The target is a secretion system C-terminal sorting domain-containing protein from a Cryomorphaceae bacterium, or possibly one domain of it.

Target sequence: MIGTDCNLRVPEDNTLGVNIIVYPNPTAGICTIETSVEIDRVQIRSNTGQLVALIEINNRLIDGQEITLDLQALSDGIYSLEFLSSGFQIVRKIAIVH

Starting minibinder sequence: QSVRELKELALKTKLLVISFIFFPGNRISVIFEYEDDEDGIEEAEETKEEILKEIPEVESIEIRALKSGDRYYFIFTVKFR

Predicted structure:
């Protein structure tokens, strides 16, 4: 049984004080990260855990962050985005469908 | 070593570096933000020429333009030998 129907009603409550949203999901390859915290790097892993991309973000922007990603080089599939900053790691999943 | 040179050169250009994306297979995407689409083409081509001249390990550079929202981006796909 697939878990609760996420498309209809399962809200994702944010961890206290940390909001990281990736959209669109699914994406055709171009997506945006909106974040309430500074992100230094993003590690992208395939569904088998293989590291398939590493993103280094130029963090000179201080006002809230919207970061555009170009992931068109990655094949269709489900990926984990590991957001890394000083002292934390947060994981989000995204579907790439070209 | 050549990756460091690419980062240093990209950060010195007139375009604003947003991110570097490292893929397997000796490929790096550099994403720049830019305010004016037409003038940016010249700046992007100058940046490409400078990278190719200064970093001999770079085999090729492909540039794509992307508009997302009200912002303009150039995406350099840099392939190393």
């Amino acid at each position: 049984m697939i878990g609760t129907d996420c498309n209809l009603r399962v809200p994702e409550d944010n961890t206290l004080g940390v909001n990281i949203i990736v959209y669109p999901n699914p994406t055709a390859g171009i997506c945006t990260i909106e974040t309430s915290v500074e992100i230094d790097r993003v590690q992208i892993r395939s569904n088998t855990g293989q590291l398939v991309a590493l993103i280094e973000i130029n963090n000179r922007l201080i006002d809230g962050q919207e970061i555009t990603l170009d992931l068109q080089a990655l094949s269709d599939g489900i990926y984990s985005l590991e957001f890394l900053s000083s002292g934390f790691q947060i994981v989000r999943k995204i579907a790439i469908v070209h | 070593q050549s990756v460091r040179e690419l980062k240093e050169l990209a950060l010195k250009t007139k375009l604003l570096v947003i991110s570097f994306i490292f893929f397997p297979g000796n490929r790096i995407s550099v994403i720049f933000e830019y305010e004016d689409d037409e003038d940016g083409i010249e700046e992007a081509e100058e940046t490409k020429e400078e990278i190719l001249k200064e970093i001999p390990e770079v085999e090729s550079i492909e540039i794509r333009a992307l508009k997302s929202g009200d912002r303009y981006y150039f995406i350099f796909t840099v392939k190393f030998r």

Every structure and outcome here is computed, a model's plausible estimate with no measurement behind it.

We begin with valine in place of Ile75, on the binder's fourth strand, and the modelled interaction gets stronger. Both side chains rest against the target's Asp70, and the binder's Arg64 actually loses a hydrogen bond to target Gln72, so the contacts don't explain the gain. This design becomes the incumbent, our best so far.

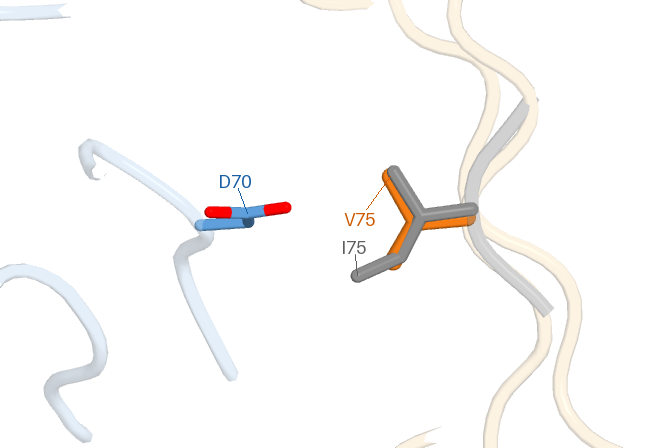
Valine in place of Ile75 beside target Asp70, with the old side chain gray, the new one orange and target residues blue. Each close-up shows one of several predicted models, with close polar atoms joined by dashes; a bond that most other predictions lack is treated as absent in the text.

Now take leucine in place of the binder's Phe23, with lysine in place of Tyr73. Predicted binding is much weaker, and the model cannot place the binder reliably. Phe23 had covered the target's Ala53, Ala73 and Leu74, while Tyr73 lay against target Thr68 and hydrogen-bonded to it. Losing either ring could be responsible.

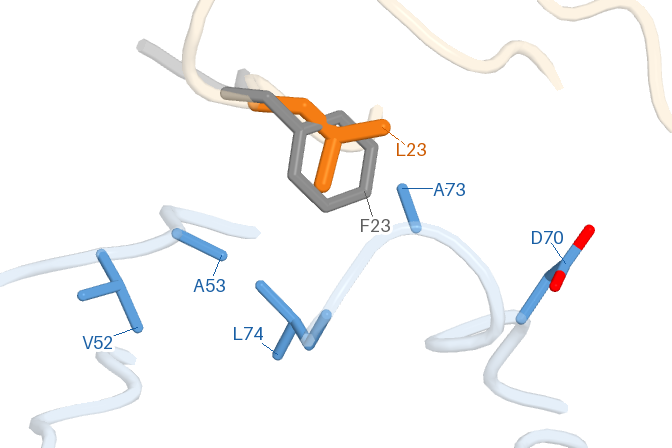
Leucine in place of Phe23, with target Val52, Ala53, Asp70, Ala73 and Leu74.

The next design has tyrosine in place of the binder's Phe22 and threonine in place of Leu66. It underperforms in silico. Tyrosine keeps the contacts with target Leu54 and Glu56 and adds a hydrogen bond to Glu56, while threonine loses leucine's faint contacts with target Thr68 and Asp70. We can't divide the blame, but an added hydrogen bond evidently guarantees nothing.

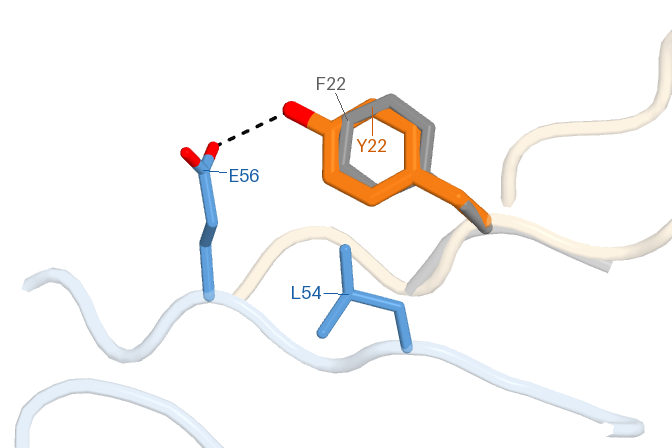
Tyrosine in place of Phe22, with target Leu54 and Glu56.

Valine in place of Ile21, on the binder's first strand, is predicted to be very damaging. Both residues touch the target's Ile55, so the contacts alone don't account for it. Perhaps isoleucine's extra carbon is needed to fill this greasy spot.

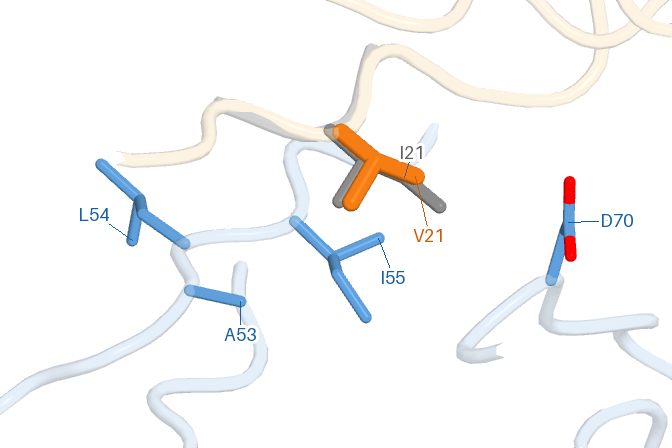
Valine in place of Ile21, with target Ala53, Leu54, Ile55 and Asp70.

With lysine in place of Arg64, on the binder's third strand, predicted binding is about the same. The salt bridge to the target's Asp70 survives, suggesting that either positive side chain will serve. The incumbent keeps arginine.

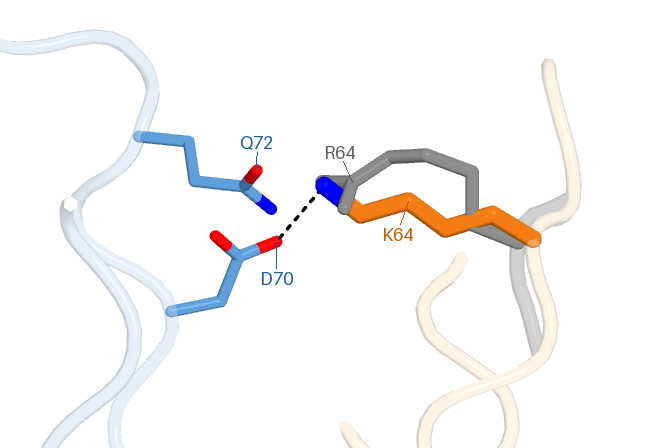
Lysine in place of Arg64, with target Asp70 and Gln72.

For leucine in place of the binder's Phe20, the predicted effect is strongly negative, with no trustworthy bound arrangement. Phe20 had paired with the target's Glu56 through backbone atoms, as neighbouring strands do in a sheet. Leucine has those atoms too, so the ring may matter indirectly, by holding the strand in position.

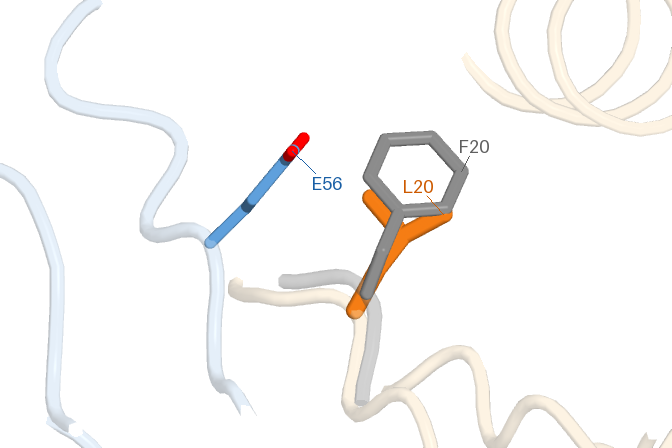
Leucine in place of Phe20, with target Glu56.

Lysine in place of the binder's Arg64 returns, now with phenylalanine in place of Tyr73, and the pair is predicted to be tolerated. Lysine still bridges to target Asp70. Phenylalanine stays against target Thr68 but has no hydroxyl to bond with it. New contacts, from binder Leu66 to target Asp70 and binder Arg71 to the backbone of target Glu66, may compensate. Neither swap is kept.

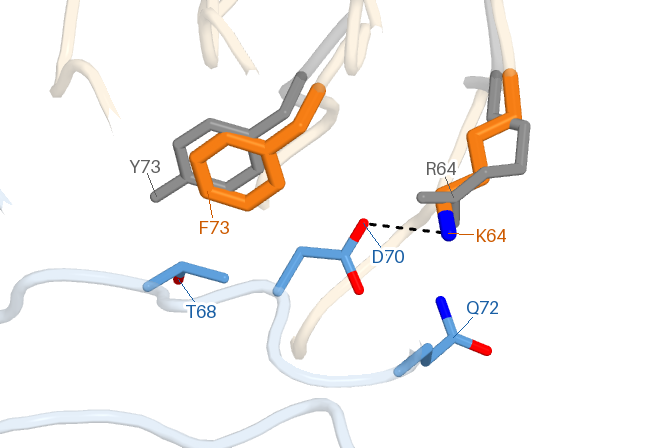
Lysine in place of Arg64 and phenylalanine in place of Tyr73, with target Thr68, Asp70 and Gln72.

With valine in place of the binder's Phe20, the modelled interaction gets far weaker. The pairing with target Glu56 again gives way to an uncertain placement. Valine generally suits strands, so with leucine also faring badly, the missing ingredient is probably the ring's bulk or shape.

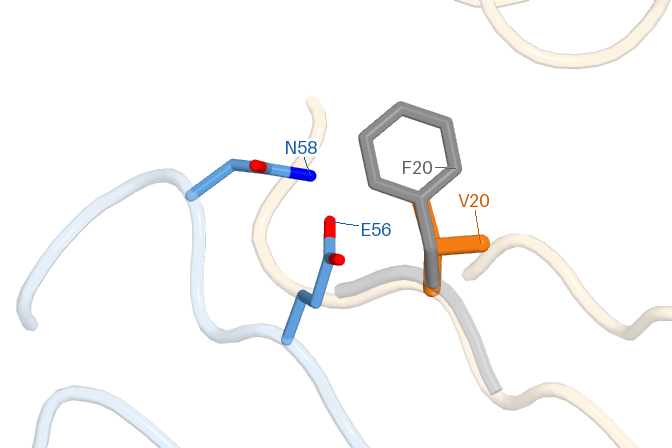
Valine in place of Phe20, with target Glu56 and Asn58.

Leucine in place of the binder's Phe22 underperforms badly in silico. It keeps the backbone pairing and side-chain contact with target Leu54 but no longer reaches target Glu56. A broad ring seems able to span these neighbours on the target's strand, where leucine falls short.

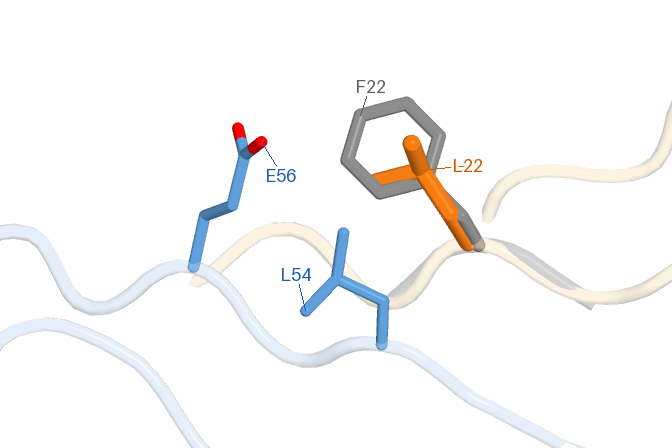
Leucine in place of Phe22, with target Leu54 and Glu56.

Asparagine in place of Ser68, on the binder's third strand, is predicted to be advantageous. Serine only grazed the target's Thr32 and Thr68. Asparagine hydrogen-bonds to both and nestles against target Ile30 and Thr68, while binder Leu66 settles onto target Asp70. The longer amide, both donor and acceptor, plausibly suits the threonine hydroxyls. This is the new incumbent.

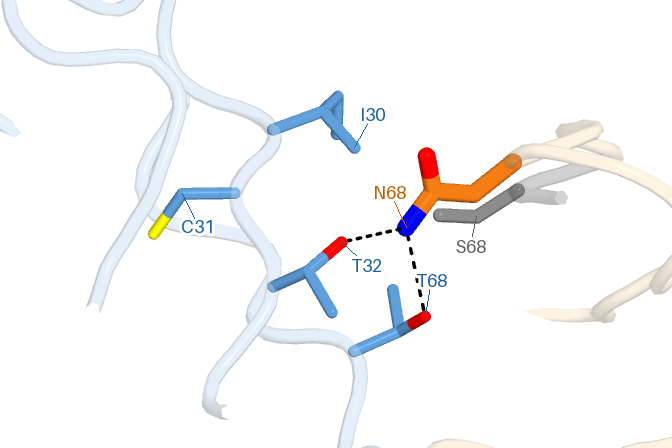
Asparagine in place of Ser68, with target Ile30, Cys31, Thr32 and Thr68.

On the binder's first strand we now have leucine in place of Val17 and asparagine in place of Ser19. Predicted binding is stronger. Leucine keeps the backbone hydrogen bond to target Asn58 and adds side-chain contact with it. Where serine merely brushed the target, asparagine lies against its Ile55 and Ile57 and hydrogen-bonds to the backbone of its Thr68. Extra reach could help at either position, and both swaps enter the incumbent.

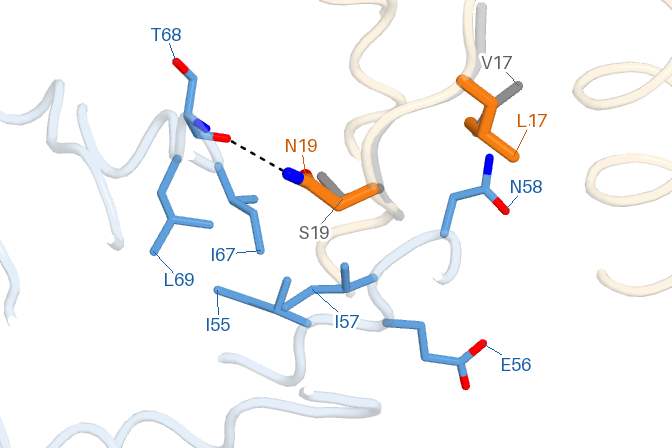
Asparagine in place of Ser19 and leucine in place of Val17, with target Ile55 through Asn58 and Ile67 through Leu69.

Asparagine in place of the binder's Ile18, together with histidine in place of Leu66, is predicted to be severely damaging, and no dependable complex emerges. Ile18 had paired backbones with target Asn58, and Leu66 had leaned on target Asp70. Both swaps make a hydrophobic strand position more polar, and either might unsettle the sheet or the interface.

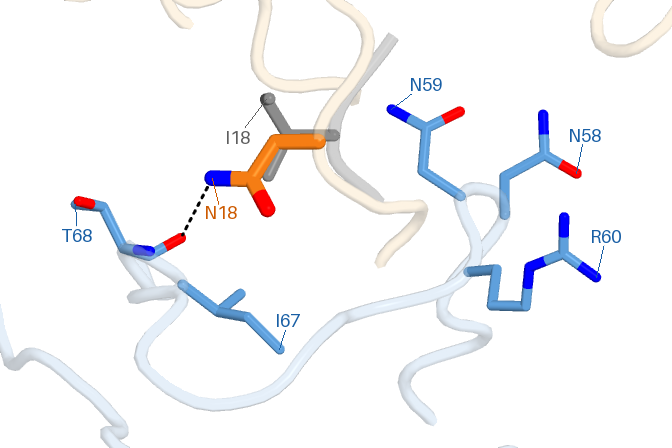
Asparagine in place of Ile18, with target Asn58, Asn59, Arg60, Ile67 and Thr68.

In a binder loop, asparagine in place of Gly69 leaves the modelled interaction essentially unchanged. Glycine had no lasting contact, whereas asparagine hydrogen-bonds to the target's Tyr23, Thr32 and Glu66. Such bonds may only replace those made with water, or be offset by the loss of glycine's backbone freedom. Glycine stays.

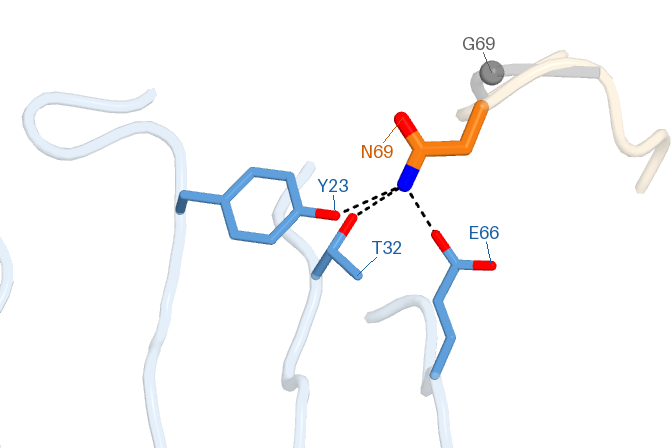
Asparagine in place of Gly69, with target Tyr23, Thr32 and Glu66.

For arginine in place of the binder's Leu16, the predicted effect is neutral. Although it sits on the first strand, neither residue engages the target consistently, which may be why the added charge matters so little. The incumbent stands.

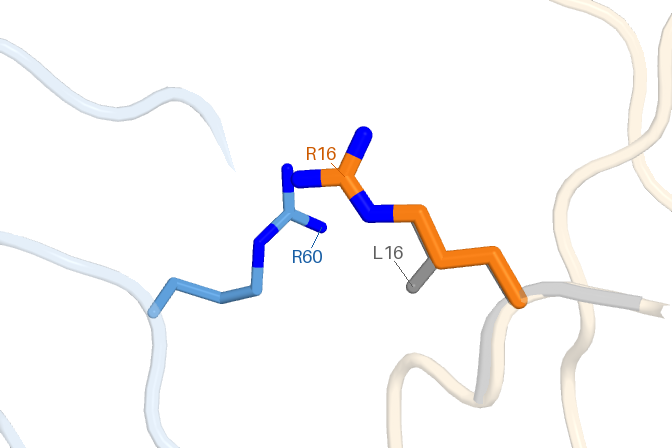
Arginine in place of Leu16, with target Arg60.

In the binder's first helix, valine in place of Leu9 and arginine in place of Leu11 together perform about as well as the incumbent in silico. Position 9 stays clear of the target, and position 11 loses only a glancing touch on target Asn58. Binder Ile31 gains contact with target Thr68, to no net benefit, and neither swap is adopted.

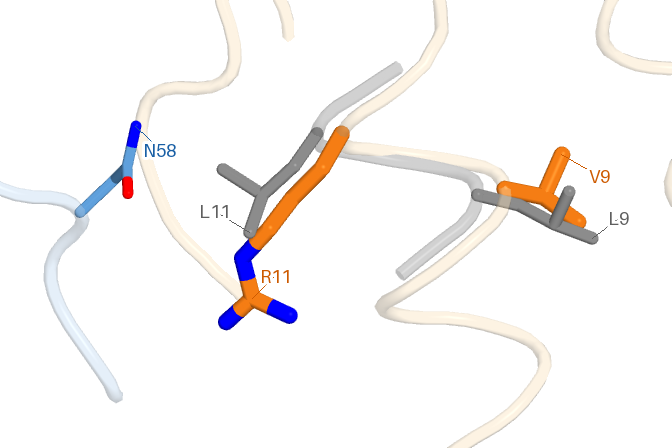
Arginine in place of Leu11 and valine in place of Leu9, with target Asn58.

On the same helix, with tyrosine in place of Lys7, the modelled interaction gets weaker. Lysine formed a salt bridge with the target's Glu56, while the uncharged ring only skims target Asn58. The lost charge pairing is the likely cost.

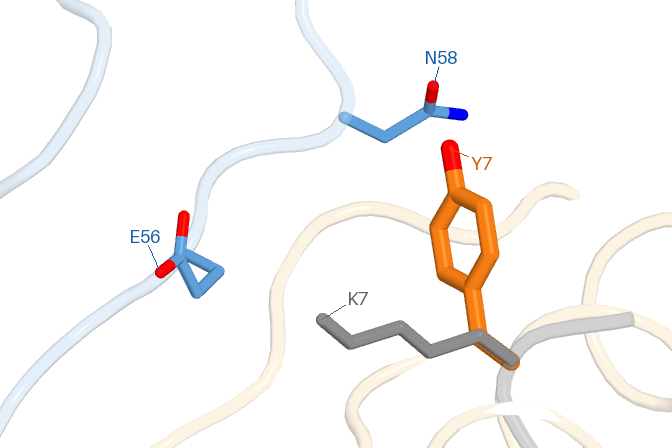
Tyrosine in place of Lys7, with target Glu56 and Asn58.

Phenylalanine in place of the binder's Tyr73, this time alone, is predicted to be tolerated. As before, the ring stays on target Thr68, its hydrogen bond goes, and binder Arg71 finds the backbone of target Glu66. The hydroxyl appears dispensable, though with nothing gained we keep tyrosine.

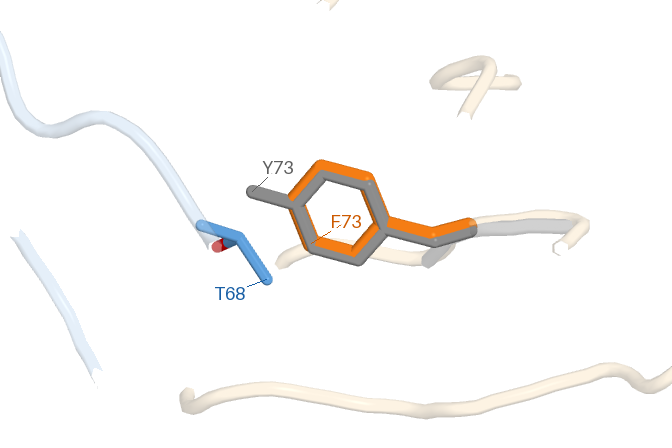
Phenylalanine in place of Tyr73, with target Thr68.

With glutamine in place of Lys79, on the binder's fourth strand, predicted binding holds level. Neither side chain makes sustained contact with the target, so this charge seems incidental, and lysine remains.

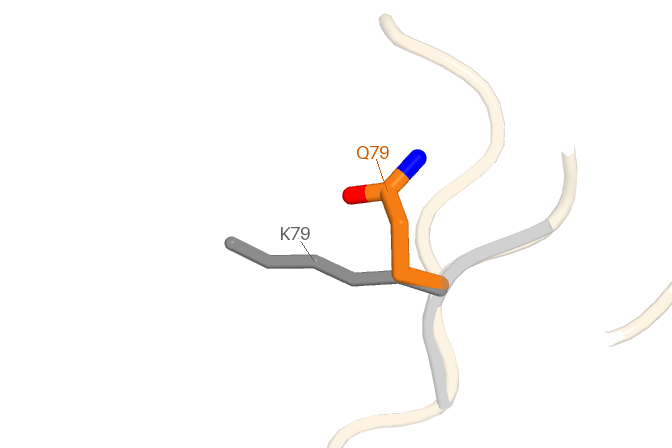
Glutamine in place of Lys79, with no target residue near enough to draw.

The best design overall therefore carries Leu17, Asn19, Asn68 and Val75. It far outperforms the starting design in silico, with a confidently modelled interface.

Final sequence: QSVRELKELALKTKLLLINFIFFPGNRISVIFEYEDDEDGIEEAEETKEEILKEIPEVESIEIRALKNGDRYYFVFTVKFR

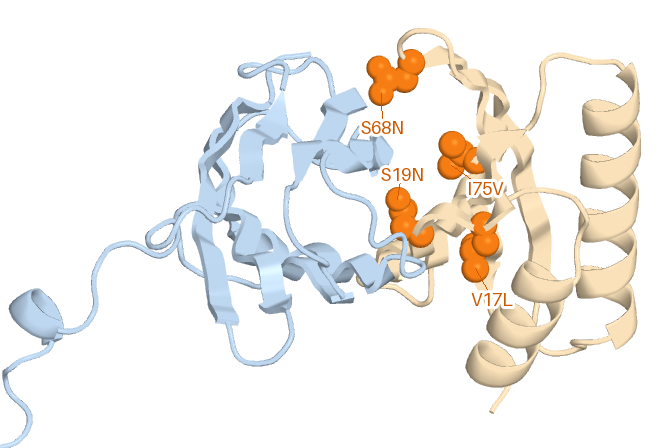
The final complex, with the target pale blue, the binder pale orange and the side chains that differ from the start as orange spheres.

So what does this target want? The predictions favor a binder strand that pairs with target Leu54, Glu56 and Asn58 through binder positions 22, 20 and 18. They favor phenylalanine at 20 and 22 and isoleucine at 21, where smaller side chains are very costly. Binder Phe23, covering target Ala53, Ala73 and Leu74, is also worth keeping, as are Ile18 and Leu66, though these were only changed in combinations.

Around that strand, the predictions favor positive charges at binder positions 7 and 64, facing target Glu56 and Asp70, an aromatic ring at 73 against target Thr68, and valine at 75. They reward asparagine at binder position 68, reaching target Thr32 and Thr68, and the binder's Leu17 and Asn19 as a pair. Avoid shrinking the central hydrophobic residues or giving up the salt bridge from binder Lys7, and don't assume that every extra hydrogen bond will strengthen predicted binding.